The nanobody covers a patch of a clostridial ribosomal RNA small subunit methyltransferase G where a helix lies beside strands. The helix offers leucines among polar side chains, while the strands mix hydrophobic residues with charged ones.

Target sequence: MNFKEKIKNITENYGFNLNNSQIELFERYYEDLIETNKIHNLTTITEENDVIFKHFLDSILPVKLFKDNLKIIDIGCGAGFPSIPLKIINNTLNITAIDSVNKKIDFVSTEIKKLGISSGFDAIHTRIEDLAKNSTYREQFDYVISRALAKIRTNIEYSAPFLKQNGLIICYKGNNYLEELSESENALKGLNCKVIDIKEYYISEIDAKRYIIIIKKIGKTPNKYPRSGNKPRLSPL

Starting nanobody: EVQLVESGGGVVQPGGSLRLSCVASRITVSKNAMAWYRQTPGNQRDWLATILPRGSILYADSVKGRFTVSRDNAKNTVYLQMNSLRPEDTALYYCRDMENEYWGQGTLVTVSS

Folding the sequences together gives this model.
């Protein structure tokens, strides 16, 4: 079974009806990811089936949360997950993807042009703390999304400064999410955020449980956040 | 084996109240994250609330202000107090042990005039 047939069949089992253009974009993204990964370590996940399940499907599972034309920032985007798969599924999304690792942003910047999805999609090499103080980006987004960034308490401090009032933090989490939530009370209160939903997904082919934690900004983010340097990681709230 | 037994469901008019109970065995409700979910026909189970071991409670936006979770450690029981019930609250309600991934059998709540 070729890549196009695999991804079509797999995603149909999860309620997706990808068109041929979307399937072709995922195939090109897979090929470019694997080729670039030979030179740069973008991901440890390179086997075709694993990329489809652990990167592509994993990224799009919560796509129903993403209404048309949302303004989204992906903090710590890595090789473009979840933002590139989300953009493939919903090309109306306006995405800013950021990462502190230049080689990852170089890949994402090049890839979005190769795929023809660069309209409404920017990739920026920056630290989260620095961009969150820039008035062009601070408090400008409907959603902040992240996968494999940090524990929830740290993620809230990095995310809330980017959100409009009533905007959402969308955290892609795995099995430790309950422990992370139990540690997050101070961050939720201090950043004026609250958990409003928890979505669960099961990927049966790899026996993997996935969780989407949805956190709403319910008040103003104090100007001191995010704290400078590496404080949100080293001394979380 | 873990057993969770929900009770307290029934038929109630809009605006009414019900209290659901979840009696646990083979686990201690104060040491586990315990949750309430509900399910309507043809849909996935929706998360409603979680009480964490330390006592912090998280609520879905759809039920915040109307539903209250509590627990009685002596009875090893978790409660869901449901107030201001609406027709859209009609569902099968489940208690869940989040730590061991175990579900109760559910208790039916019907809100109709």
């Amino acid at each position: 079974m070729n890549f196009k047939e695999k991804i079509k069949n797999i995603t149909e089992n999860y309620g997706f009806n990808l068109n041929n253009s979307q399937i072709e974009l995922f195939e090109r993204y897979y090929e470019d990811l694997i080729e670039t990964n030979k030179i740069h370590n973008l991901t440890t996940i390179t086997e075709e089936n694993d990329v489809i399940f652990k990167h592509f499907l994993d990224s799009i599972l919560p796509v129903k949360l993403f209404k048309d034309n949302l303004k989204i920032i992906d903090i710590g985007c890595g090789a473009g997950f979840p933002s590139i798969p989300l953009k493939i599924i919903n090309n109306t999304l306006n995405i800013t993807a950021i990462d502190s690792v230049n080689k990852k942003i170089d890949f994402v910047s090049t890839e979005i042009k190769k795929l023809g999805i660069s309209s409404g999609f920017d990739a920026i090499h920056t630290r989260i703390e620095d961009l969150a103080k820039n008035s062009t980006y601070r408090e400008q987004f409907d959603y902040v999304i992240s996968r494999a960034l940090a524990k929830i308490r740290t993620n809230i401090e990095y995310s809330a400064p980017f959100l409009k009032q009533n905007g959402l933090i969308i955290c892609y989490k795995g099995n430790n999410y309950l422990e992370e939530l139990s540690e997050s009370e101070n961050a939720l209160k201090g950043l004026n955020c609250k958990v409003i939903d928890i979505k669960e997904y099961y990927i049966s082919e790899i026996d993997a449980k996935r969780y989407i934690i949805i956190i709403k900004k319910i008040g103003k983010t104090p100007n001191k956040y995010p704290r400078s340097g590496n404080k949100p990681r080293l001394s979380p709230l | 084996e873990v057993q969770l037994v929900e009770s307290g469901g029934g038929v109630v008019q809009p605006g009414g109240s019900l209290r659901l109970s979840c009696v646990a065995s083979r686990i201690t409700v104060s040491k586990n994250a315990m949750a309430w979910y509900r399910q309507t026909p043809g849909n996935q189970r929706d998360w409603l609330a979680t009480i964490l071991p330390r006592g912090s409670i998280l609520y879905a936006d759809s039920v915040k202000g109307r539903f209250t979770v509590s627990r009685d450690n002596a009875k090893n029981t978790v409660y869901l107090q449901m107030n201001s019930l609406r027709p859209e609250d009609t569902a099968l309600y489940y208690c869940r042990d989040m730590e061991n991934e175990y579900w109760g059998q559910g208790t039916l709540v019907t809100v109709s005039s």

Every structure and outcome here comes from computation, and no binding has been measured. Numbering is sequential along each chain, not by an antibody scheme.

At the start, the binder's Ala33 and Met98 rest on target Leu178, Leu52 on Ser182, and Leu58 on Leu181 and Val195, while Ser56 hydrogen-bonds to Glu185. Along the strands, the binder's Asp61, Arg96 and Glu101 pair with opposite charges. This is the first working design, and each variant is built on and compared with the best so far.

The first variant has threonine in place of Leu52, methionine in place of Tyr59, isoleucine in place of Met98 and glutamine in place of Glu101. Predicted engagement of the target wanes sharply, leaving no reliable pose. Shorter side chains may reach target Ser182 and Leu178 less well, and neutral glutamine cannot keep the salt bridge to Lys209, but the swaps cannot be judged separately.

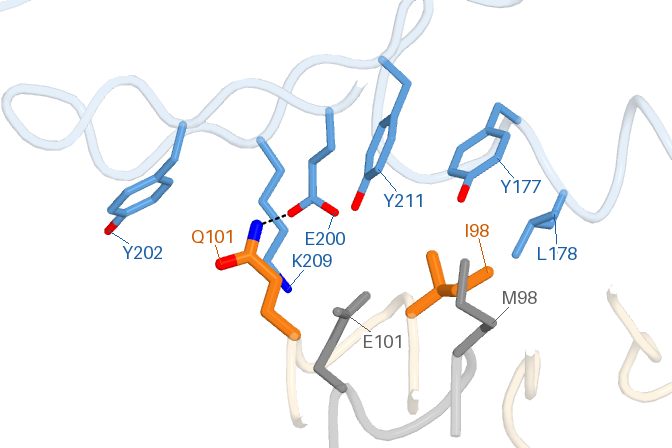
Glutamine in place of Glu101 and isoleucine in place of Met98 near target Leu178 and Lys209, with old side chains gray, new ones orange and target residues blue. In every panel, a dashed line is a polar contact in that particular model; a bond that most other predictions lack is treated as absent in the text.

Aspartate in place of Leu58 is worth a look because it severely impairs predicted binding. This CDR2 leucine lies against target Leu181 and Val195, and the variant has no dependable placement. Burying a charge against those greasy side chains probably costs too much.

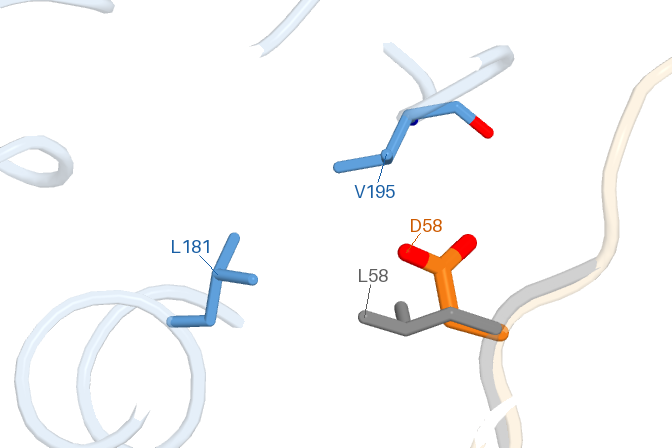
Aspartate in place of Leu58, overlaid on the earlier pose beside target Leu181 and Val195.

Here is the call for valine in place of Leu58 with lysine in place of Arg96: predicted binding is far down, and the pose uncertain. Both swaps keep their chemical class, yet valine may fall short of target Leu181 and Val195, and lysine may not reproduce arginine's forked salt bridge to Glu200.

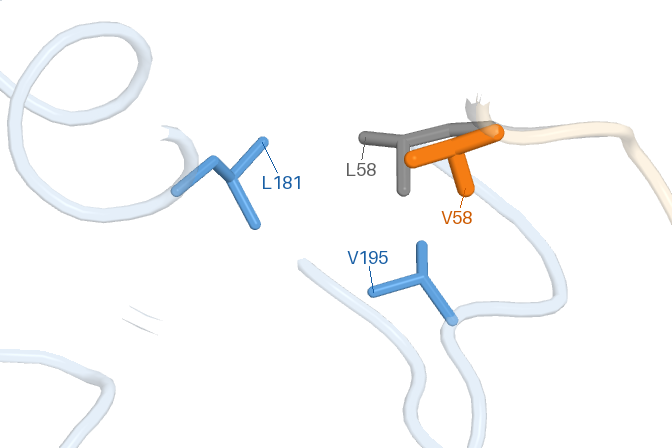
Valine in place of Leu58, overlaid on the earlier pose beside target Leu181 and Val195.

Tyrosine in place of Leu58 has a favorable effect on predicted binding. It keeps the contacts with target Leu181 and Val195, reaches Leu188 and hydrogen-bonds to the Leu181 backbone. Fuller coverage of this hydrophobic patch seems to outweigh the loss of binder Tyr37's hydrogen bond to Glu200 and the approach of binder Glu101 to that same acid. This becomes the working design.

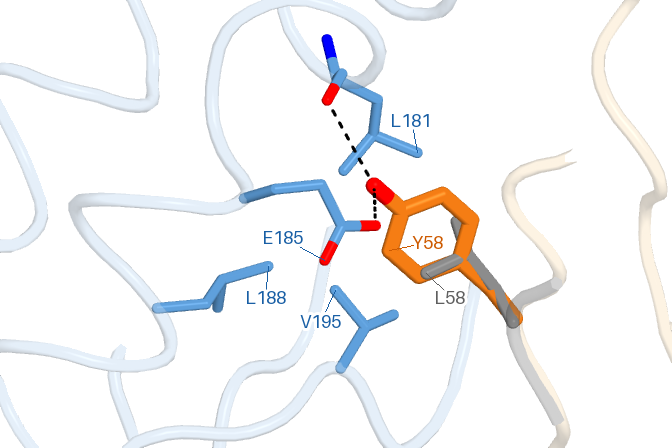
Tyrosine in place of Leu58 among target Leu181, Glu185, Leu188 and Val195.

With histidine in place of Arg54, predicted engagement persists essentially unchanged. The arginine has no stable partner here, whereas histidine touches target Ser182 and hydrogen-bonds to its backbone. Other contacts appear, but binder Tyr58 stops packing against Leu181, so gains and losses may cancel. Arg54 stays.

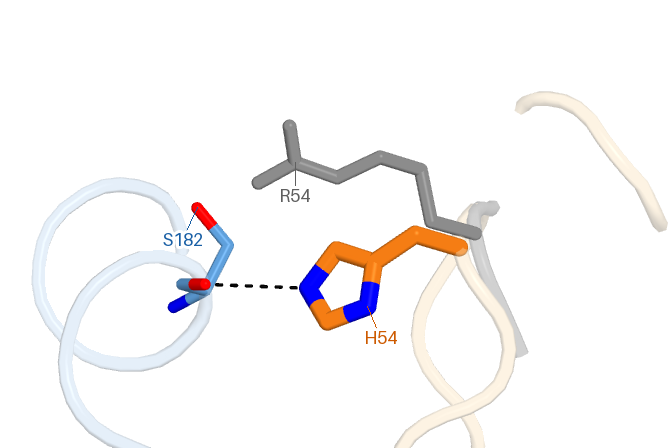
Histidine in place of Arg54 next to target Ser182.

Phenylalanine in place of Tyr58 with serine in place of Arg96 merits a look, as it greatly impairs modelled binding. No trustworthy pose emerges. Phenylalanine lacks the hydroxyl for bonding to target Leu181, and serine cannot form a salt bridge to Glu200. Since the starting design holds a pose without that hydroxyl, losing the arginine is the likelier cause.

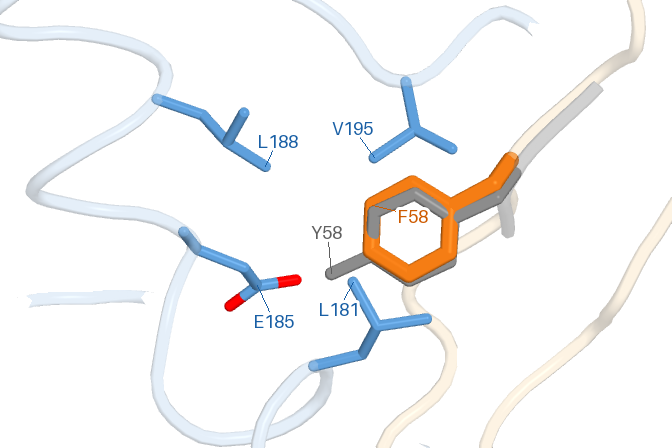
Phenylalanine in place of Tyr58 near target Leu181, Leu188 and Val195.

For glycine in place of Leu52, the call is that predicted binding is far down, with no settled pose. Glycine removes the side chain that rests on target Ser182 and may also loosen CDR2. A modest-looking contact can belong to an important residue.

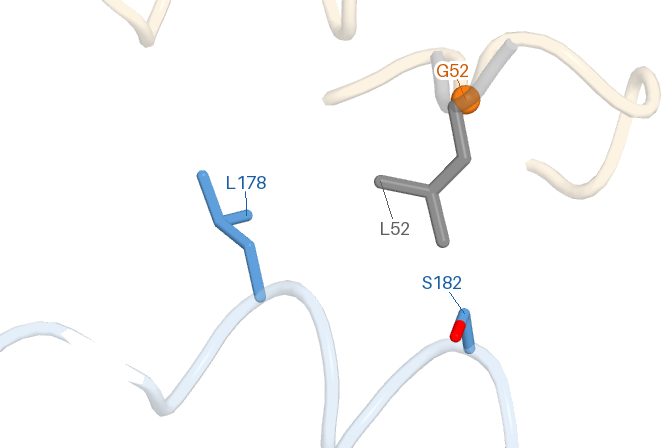
Glycine in place of Leu52, overlaid on the earlier pose beside target Leu178 and Ser182.

Next come leucine in place of Tyr58, lysine in place of Tyr59, asparagine in place of Arg96 and tyrosine in place of Glu101. The predicted effect is strongly unfavorable, and the placement unresolved. Leucine serves at 58 in the starting design, so suspicion falls more on removing the charges that pair with target Glu200 and Lys209, or on adding one near Val195 and Ile196.

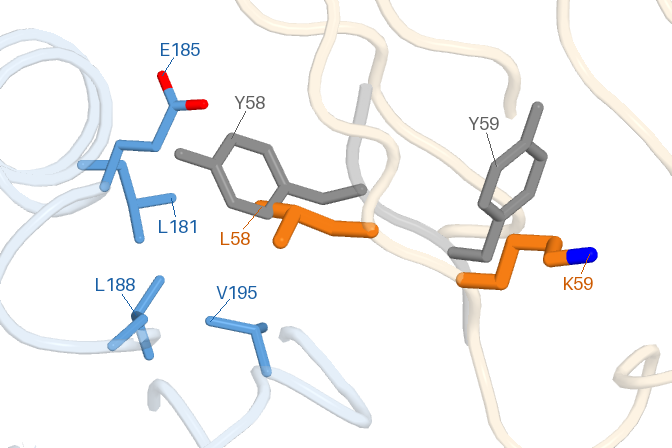
Leucine in place of Tyr58 and lysine in place of Tyr59, with target Leu181, Leu188 and Val195.

With serine in place of Tyr58 and isoleucine in place of Glu101, modelled engagement wanes steeply and the pose is in doubt. Serine is probably too small and polar to cover target Leu181, Leu188 and Val195, while isoleucine offers Lys209 no charge.

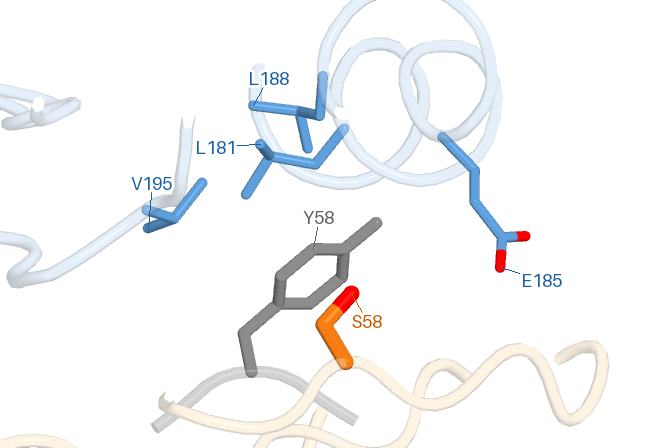
Serine in place of Tyr58 facing target Leu181, Leu188 and Val195.

Proline in place of both Thr50 and Glu101 deserves a look because it badly impairs predicted binding, giving no credible pose. Thr50 only grazes target Leu178, while Glu101 pairs with Lys209. Besides removing that pairing, the prolines restrict the backbone and may distort CDR2 or CDR3.

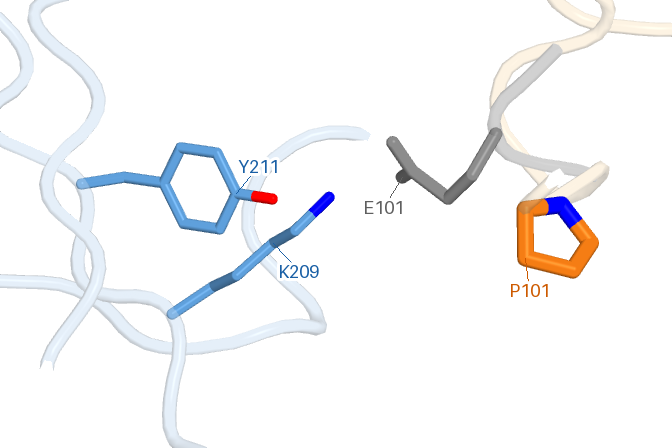
Proline in place of Glu101 near target Lys209 and Tyr211.

Here is the call for phenylalanine in place of Ala33, serine in place of Thr50, tyrosine in place of Ser56 and serine in place of Tyr58: predicted binding is far down. Without a firm pose, the cause is unclear. Serine again removes the ring from the target's hydrophobic patch, and tyrosine may disrupt the hydrogen bond to Glu185.

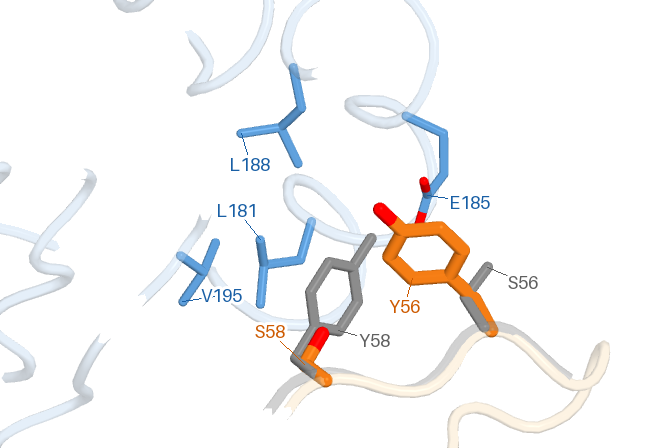
Tyrosine in place of Ser56 and serine in place of Tyr58, overlaid on the earlier pose near target Leu181, Glu185 and Leu188.

Phenylalanine in place of Ala33 with asparagine in place of Glu101 registers as favorable for predicted binding. The CDR1 ring spans target Leu178 and Ser182, where alanine reaches only the leucine. Asparagine gives up the Lys209 salt bridge but also ends the like-charge encounter with Glu200. Binder Tyr37 regains its hydrogen bond to Glu200, Trp47 meets Ile196 and Met98 meets Tyr177. Either swap could be responsible, and both enter the working design.

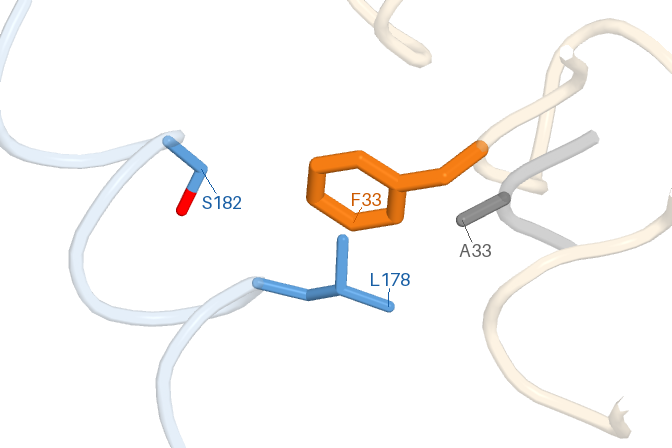
Phenylalanine in place of Ala33 beside target Leu178 and Ser182.

With histidine in place of Ser56 and proline in place of Glu99, expected engagement holds about level. Histidine keeps the hydrogen bond to target Glu185 and adds packing there, while proline touches Leu178 as the glutamate does. The same partners are served, and neither swap is kept.

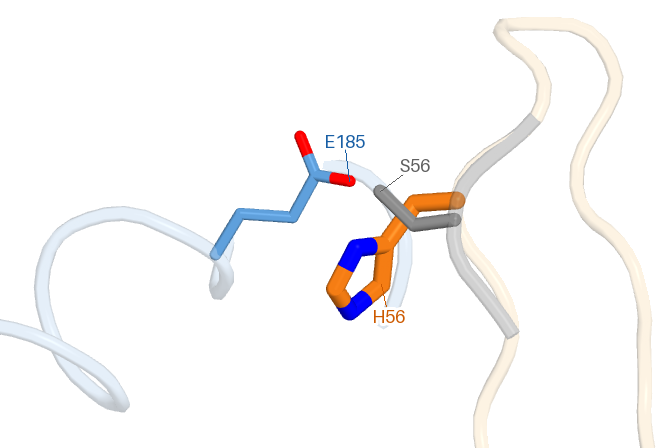
Histidine in place of Ser56 next to target Glu185.

Serine in place of Arg54, arginine in place of Ser56, leucine in place of Tyr58 and glutamate in place of Asn101 are worth a look, because together they improve predicted binding. In the working design, Arg54 has come to engage target Glu185 and the Ser182 backbone, and serine gives this up. Arg56 instead lies along Glu185 and hydrogen-bonds to the Leu181 backbone. Leu58 retains only Leu181 from tyrosine's patch, while Glu101 restores the Lys209 salt bridge. The new polar contacts may outweigh the lost ones, though no swap is isolated. All four are carried forward.

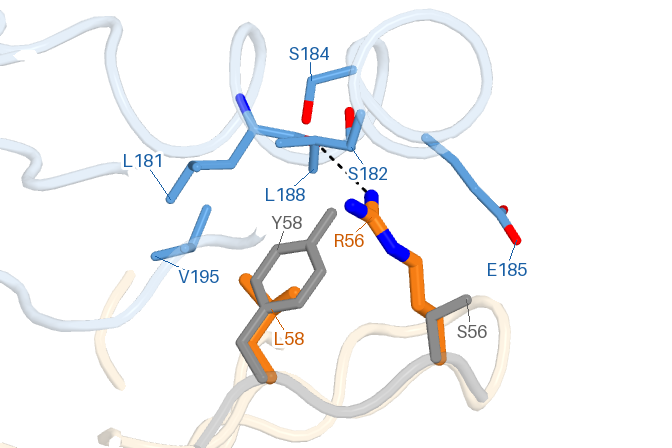
Leucine in place of Tyr58 and arginine in place of Ser56 near target Leu181, Glu185, Leu188 and Val195.

The call for leucine in place of Ile57 is that predicted binding is flat. Neither side chain holds a lasting target contact. Nearby, binder Arg56 gains a hydrogen bond to Ser184 while Leu58 slips off Leu181, apparently an even trade. Ile57 stays.

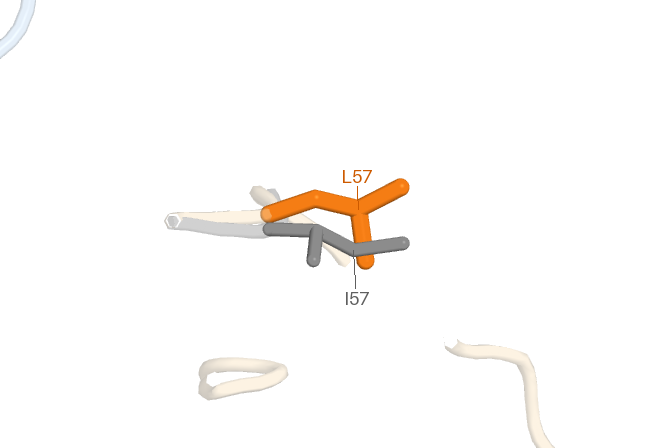
Leucine in place of Ile57, with no target residue close enough to draw.

Glutamine in place of Phe33 with tryptophan in place of Glu101 has a strongly unfavorable predicted effect, and no convincing pose. Polar glutamine is probably a poorer partner for target Leu178, while tryptophan replaces the Lys209 salt bridge with bulk that may not fit.

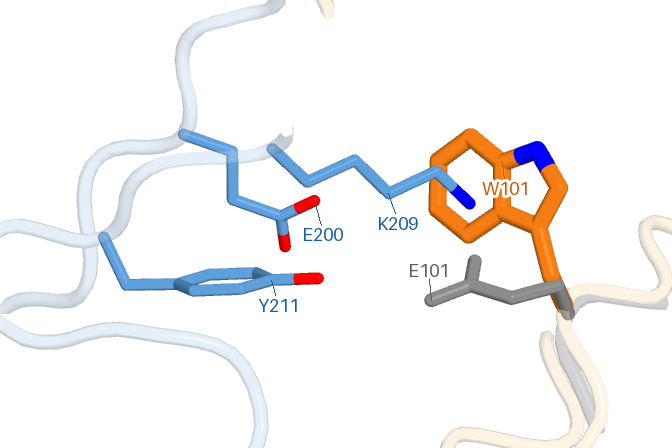
Tryptophan in place of Glu101, overlaid on the earlier pose near target Glu200, Lys209 and Tyr211.

With serine in place of Arg56, leucine in place of Met98, asparagine in place of Glu99 and glycine in place of Glu101, predicted engagement wanes. Serine bonds to target Glu185 but loses the Leu181 backbone, leucine keeps Leu178 but misses Tyr177, and glycine leaves Lys209. Position 99 still only brushes Leu178. Binder Tyr37 also loses Glu200, and Leu58's renewed contact with Val195 seems insufficient compensation. The variant is set aside.

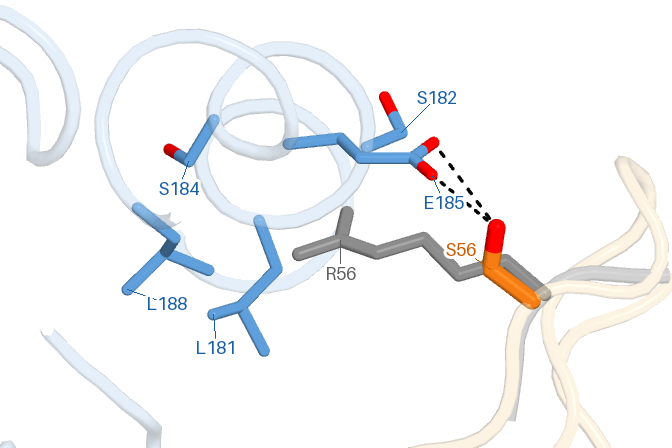
Serine in place of Arg56 near target Leu181, Ser184 and Glu185.

The best design overall is the working design that introduces Arg56. It differs from the start by phenylalanine in place of Ala33, serine in place of Arg54 and arginine in place of Ser56. Its predicted binding is far better, and its modelled interface is confident.

Final nanobody: EVQLVESGGGVVQPGGSLRLSCVASRITVSKNFMAWYRQTPGNQRDWLATILPSGRILYADSVKGRFTVSRDNAKNTVYLQMNSLRPEDTALYYCRDMENEYWGQGTLVTVSS

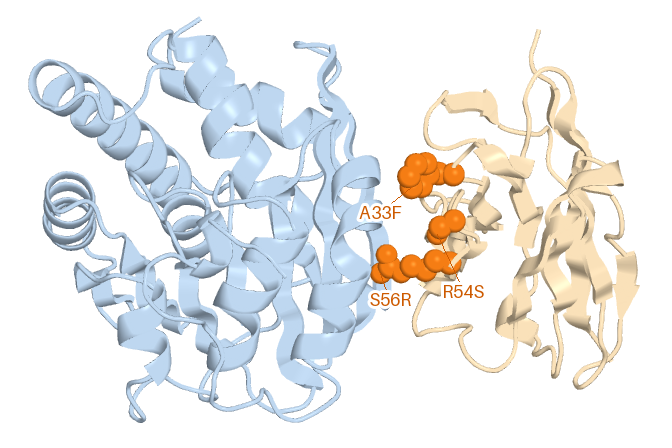
The final complex, with the target pale blue, the binder pale orange and side chains that differ from the start as orange spheres.

Against this target's helix, the predictions favor hydrophobic cover: binder Phe33 and Met98 over Leu178, Leu52 on Ser182, and leucine or tyrosine at 58 against Leu181. Position 56 suits a hydrogen-bond donor near Glu185, with arginine in the best combination. Along the strands, the favored design keeps Trp47 on Asp197 and Ile198, Asp61 paired with Lys194 and Lys216, and Tyr37 and Arg96 on Glu200. Glu101 suits Lys209, though asparagine is tolerated alongside Phe33. Positions 54, 57 and 99 appear more forgiving. The clearest things to avoid are aspartate at 58 and glycine at 52. Small side chains at 58, replacements for Arg96, and hydrophobic residues at 101 also fare badly in the predictions, though only ever in company with other swaps.